# A minibinder against a Thioalkalivibrio DUF3293 domain-containing protein

Target sequence: MAPNSRGNGTPGDVPEAGAELARAYAATHYRIEPPGQAFVLRIGERDPGLEACLQAQSWRQASLLTAWNPRSRIVPEQENRERHARIKYELEQAGWACWPTIHRDPTGHWPDEPGYCVLGMGEADLDPWLIAFGQNAAVLIQPPSAPRLIWHPESRRPVSP

Starting binder: MRRRRLSLSVFEAILRSGPAGRRYLARRFGVDAAPESEEELRRIAERLLEYYRTGDPSPLREFLRRRRR

Nothing was measured in the lab: the structures and every outcome came from a structure prediction model.

## The first two helices and the N-terminal loop

Trial 1 made V10S+R28S in the starting design, the initial reference. V10, in binder helix 1, rested against target W129, while R28 in helix 2 only grazed target A124. Predicted affinity decreased sharply, and the model could no longer place the binder with confidence. A small polar serine probably covered the tryptophan poorly, though R28S may have contributed.

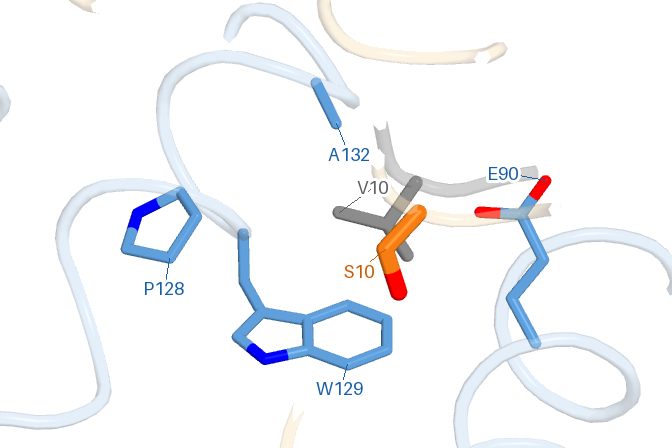
V10S near target E90, P128, W129 and A132, with the old side chain gray, the new one orange and target residues blue. These views use one predicted model apiece and draw its polar contacts as dashes; only those that persist from model to model count as bonds in the text.

Trial 2 was R4K+Y24W. R4, in the binder's N-terminal loop, brushed target A124 and D125, and Y24 in helix 2 lay against target D127, P128 and I131. Computed binding went up, and this became the reference. K4 now leaned on target W96, and W24 kept the tyrosine's partners. Either the lysine's new contact or the broader ring could have helped.

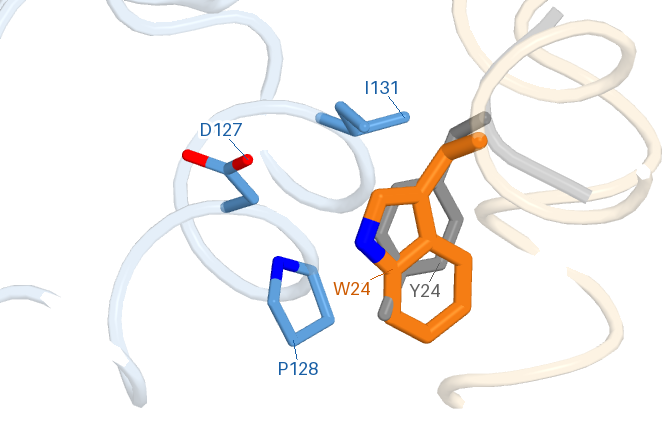
Y24W beside target D127, P128 and I131.

Trial 3 made S7T alone, at a loop serine that hydrogen-bonded to target E90. The design ranked far higher and became the reference. Threonine kept that bond and added contact with target Q93 and A94, so its extra methyl group likely filled space that serine had left open. The loop also resettled: binder R5 took over from K4 against target W96 and bonded to it through the backbone, while losing a backbone bond to target A94. Binder S17 lost its hydrogen bond to the target's I131 backbone.

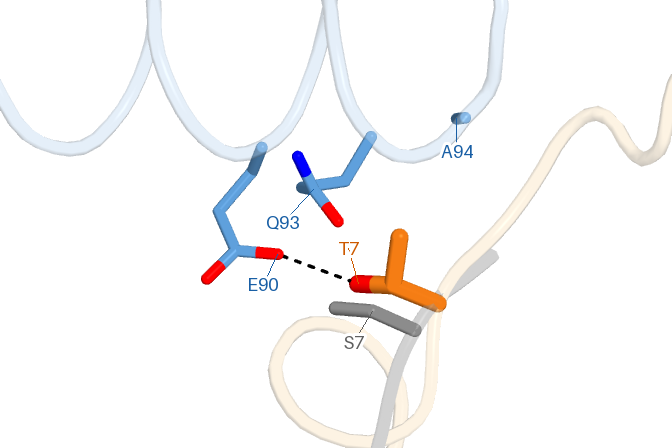
S7T with target E90, Q93 and A94.

Trial 4 combined K4H+I14D. K4 by now only skimmed target A94 and G95, whereas I14 in helix 1 sat on target P128, I131 and A132. Computed binding fell steeply, with no reliable placement of the binder. The likelier cause was the aspartate, since burying a charge against a nonpolar patch is costly.

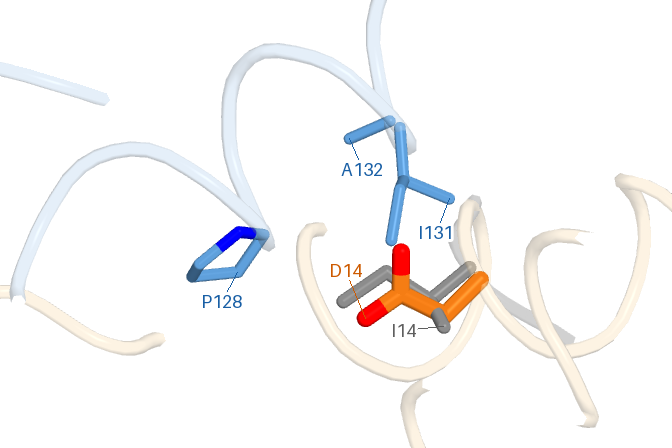
I14D, laid onto the earlier design's pose, by target P128, I131 and A132.

## The contacts around target E90

Trial 5 was T7V+R23E. T7 bonded to target E90 and touched Q93 and A94, and R23 in helix 2 formed a salt bridge with target E154. The variant ranked far lower. Valine preserved the Q93 and A94 contacts but had no hydroxyl for E90, and E23 lost the bridge, merely brushing target R157. Either polar loss, or an acid placed near E154, could have been responsible.

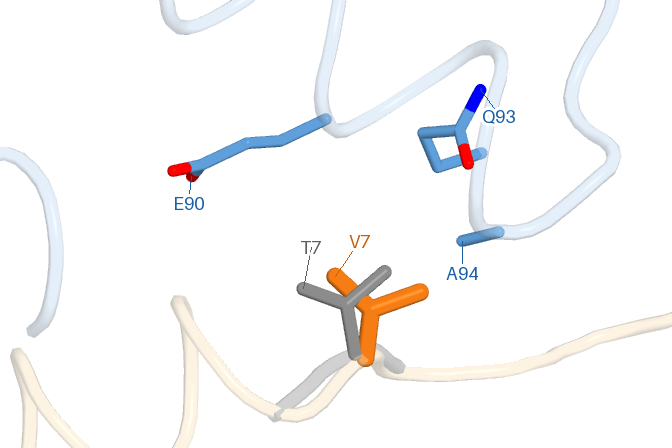
T7V with target E90, Q93 and A94.

Trial 6 introduced S9G+P59R. S9 in helix 1 also hydrogen-bonded to target E90, while P59 in helix 4 had no lasting target contact. Predicted affinity increased, and both mutations joined the reference. G9 hardly reached E90 and R59 stayed clear of the target, but binder S17 regained its bond to the target's I131 backbone. Helix 1 may have seated differently, though the contacts did not clearly explain the gain.

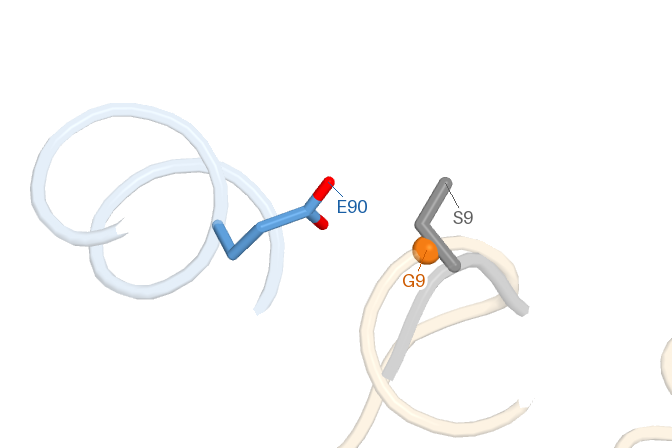
S9G next to target E90.

## The nonpolar patch around target P128 and W129

Trial 7 paired R5V+W24G. R5 lay along target W96, bonded to it through its own backbone, and also bonded to the target's G95 backbone. W24 covered target P128 and I131. Computed binding went down heavily. V5 made only glancing contacts with target A94, W96 and W129, and G24 scarcely reached I131. The loop's hydrogen bonds and the aromatic cover had gone together, and both plausibly mattered.

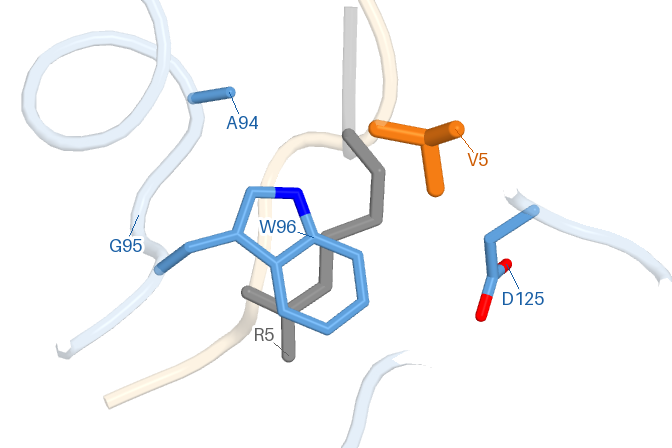
R5V near target A94, G95, W96 and D125.

In trial 8, W24Y+A34V changed the ring over target P128 and I131 and a loop alanine with no regular target contact. The ranking held about level, so the reference stayed. Y24 touched both residues plus target D127, and V34 remained off the interface. Either aromatic ring seemed adequate.

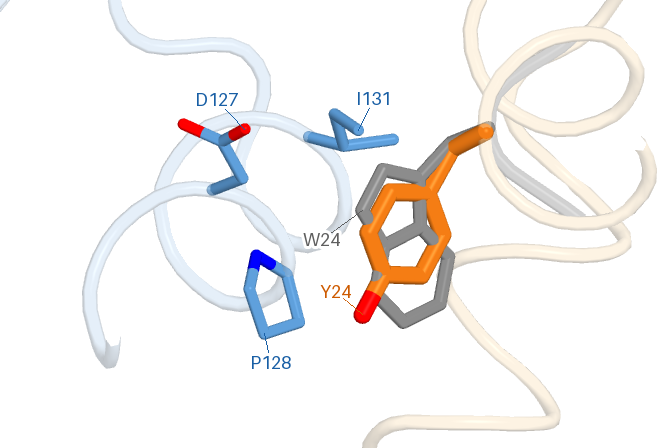
W24Y beside target D127, P128 and I131.

Trial 9 made V10I+I14V, where V10 touched target E90 and W129, and I14 touched target P128, I131 and A132. Predicted affinity was essentially unchanged. I10 extended to target A132 and F133, while V14 gave up A132. The two may have compensated, or each may simply have been tolerated.

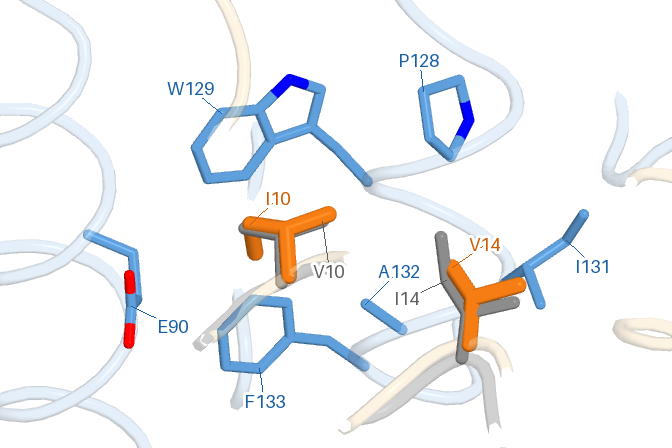
V10I+I14V among target E90, P128, W129, I131, A132 and F133.

Trial 10 was I14L+R27S, changing the same isoleucine and a helix 2 arginine that sat near the like-charged target R157. Computed binding hardly moved. Leucine kept all three of the isoleucine's partners, and S27 made no persistent contact. Removing the apparent repulsion brought no visible benefit, perhaps because such flexible side chains can avoid each other.

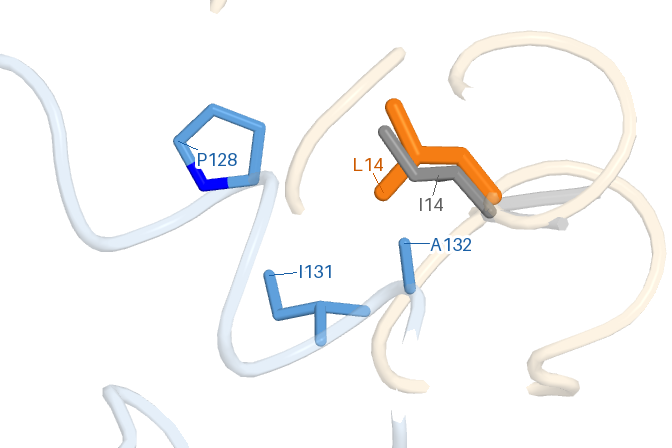
I14L against target P128, I131 and A132.

Trial 11 made V10H+G21L, replacing the valine on target E90 and W129 and a helix 2 glycine that just reached target I131. Predicted affinity decreased greatly, and the binder's position became uncertain. Histidine may have been too polar for a site that had accepted valine and isoleucine, or leucine may have crowded the space that glycine left.

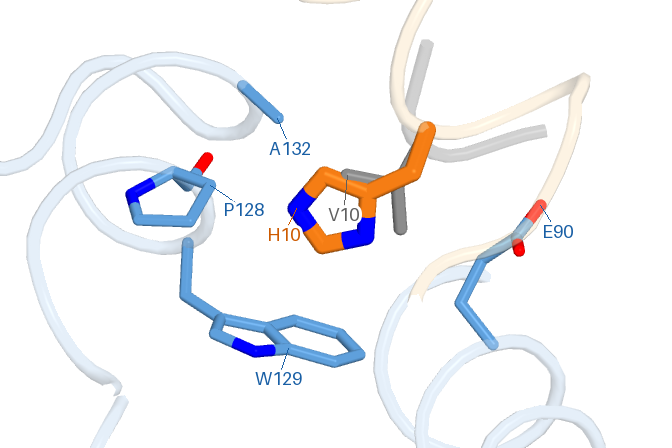
V10H near target E90, P128, W129 and A132.

## The loop along target W96 and the flanking helices

Trial 12 made R5G alone, removing the side chain that lay on target W96 and bonded to the target's G95 backbone. The design ranked about the same, and the reference was kept. G5 retained the backbone bond to W96 and formed another with the target's A94 backbone. The main chain, it appeared, could hold this spot without the arginine.

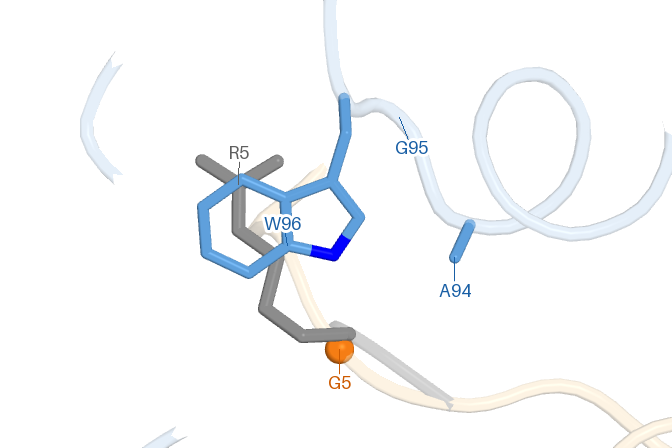
R5G by target A94, G95 and W96.

Trial 13 combined R5A+L6F, changing that arginine and the neighboring leucine, which nestled against target P128 and W129. Computed binding dropped substantially. A5 lost the bonds to target G95 and W96 and only grazed P128 and W129, while F6 kept P128 alone. Since glycine had been tolerated at position 5, the missing arginine side chain seemed an insufficient explanation. The bulky phenylalanine may have displaced the loop, or alanine may have lacked the flexibility that let glycine adapt.

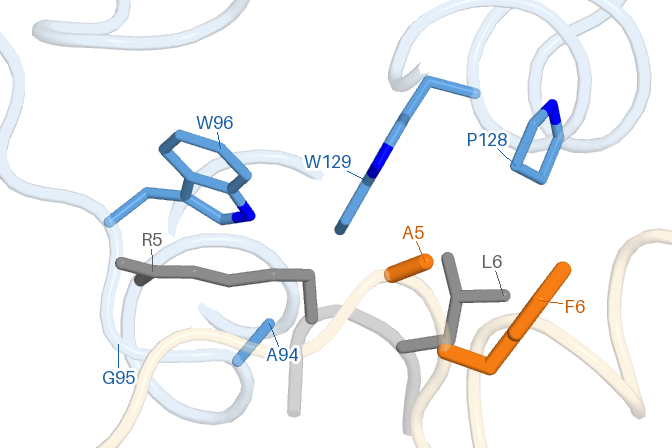
R5A+L6F with target A94, G95, W96, P128 and W129.

Trial 14 was R23Q, at the arginine bridging to target E154. Predicted affinity stayed much as it was. Q23 had no consistent target contact, so the salt bridge apparently contributed little. That pointed to T7V or the introduced negative charge as the problem in trial 5.

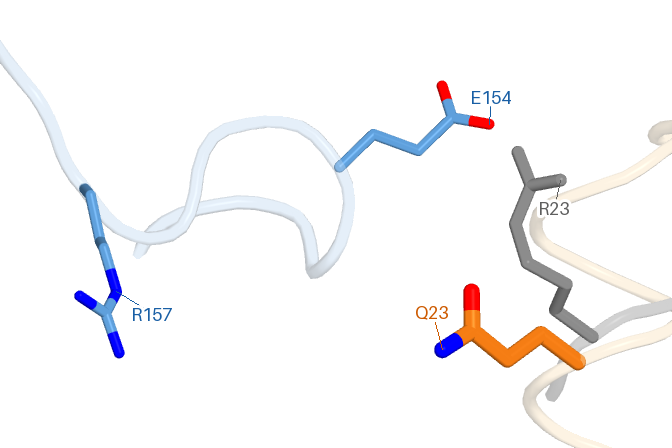
R23Q near target E154 and R157.

Trial 15 made R5Y+V10P, replacing the arginine at target G95 and W96 and the valine at target E90 and W129. This ranked much lower. Y5 only skimmed target A94 and W96, without hydrogen bonds. P10 kept the valine's partners, but binder S17 lost its bond to target I131. A loosened loop, a helix distorted by proline, or both could have accounted for it.

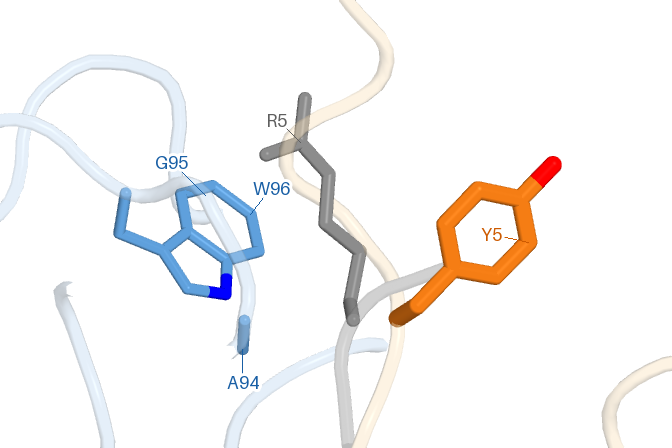
R5Y from R5Y+V10P, by target A94, G95 and W96.

Trial 16 was R5Y+A13V, changing the same arginine and a helix 1 alanine that rested on target A132. Computed binding went down by a wide margin. Y5 made only a faint contact with target A94. V13 reached target R86 and F133 as well as A132, but binder R16 came near the like-charged R86, binder L6 left target W129, and the S17 bond disappeared. Valine may have pushed helix 1 out of position. Tyrosine was also suspect, having featured in two large losses, although it was never tried alone.

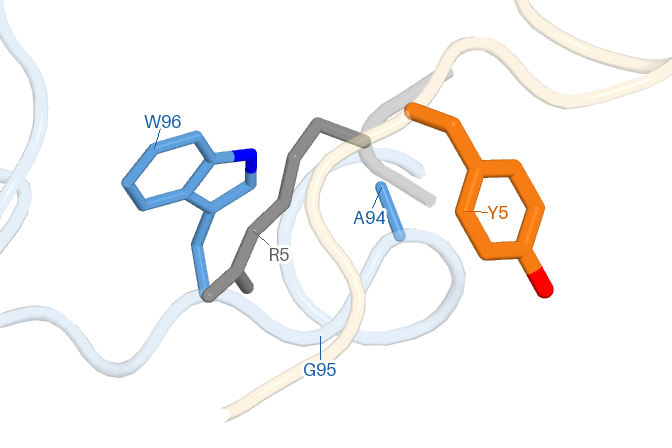
R5Y from R5Y+A13V, by target A94, G95 and W96.

Trial 17 made W24Y by itself, at the tryptophan over target P128 and I131. The ranking showed no real change. Tyrosine again touched both, along with target D127. Tryptophan thus offered no clear advantage in this background, which left its share of the gain in trial 2 doubtful.

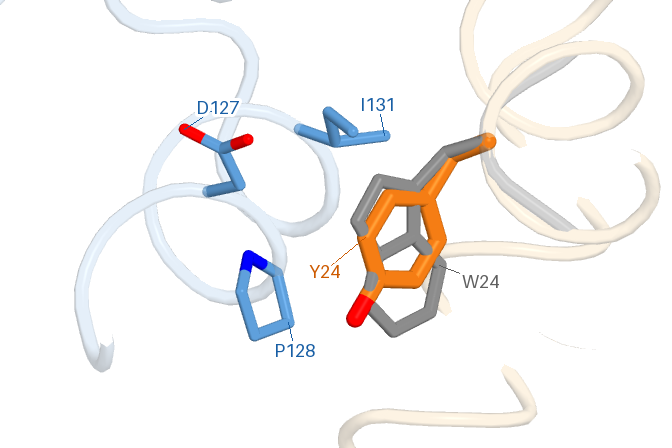
W24Y alone, beside target D127, P128 and I131.

## The whole interface

The best design was the reference from trial 6, carrying R4K+S7T+S9G+Y24W+P59R. It ranked far higher than the start, and its interface was predicted with confidence.

Final binder: MRRKRLTLGVFEAILRSGPAGRRWLARRFGVDAAPESEEELRRIAERLLEYYRTGDPSRLREFLRRRRR

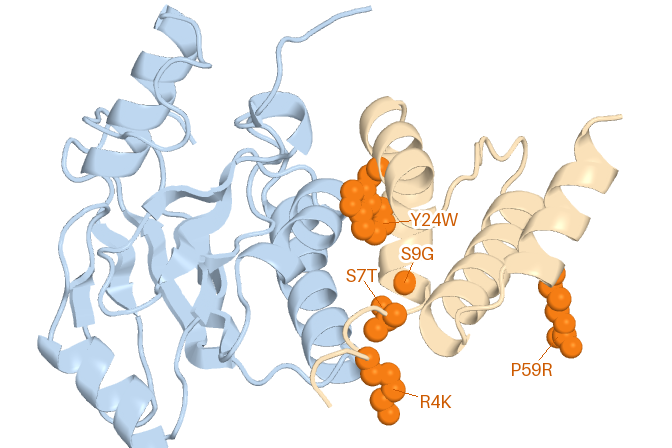
The final complex, with the target pale blue, the binder pale orange and the side chains that differ from the start as orange spheres.

The predictions favored nonpolar cover for target P128, W129, I131 and A132: leucine at binder position 6, valine or isoleucine at 10, an aliphatic residue at 14, and tyrosine or tryptophan at 24. The clearest single preference was threonine at 7, which bonded to target E90 while touching Q93 and A94. Position 5 appeared to need a backbone bond to target W96, which arginine and glycine both supplied. The salt bridge from binder R23 and the hydrogen bond from binder S9 looked dispensable.

The predictions disfavored designs with polar residues at 10 or 14, proline at 10, added bulk at 6, 13 or 21, glycine at 24, or valine, alanine or tyrosine at 5. The same held for losing the hydroxyl at 7 while placing an acid at 23. All these losses came from paired mutations, so the case against any one residue remained an inference.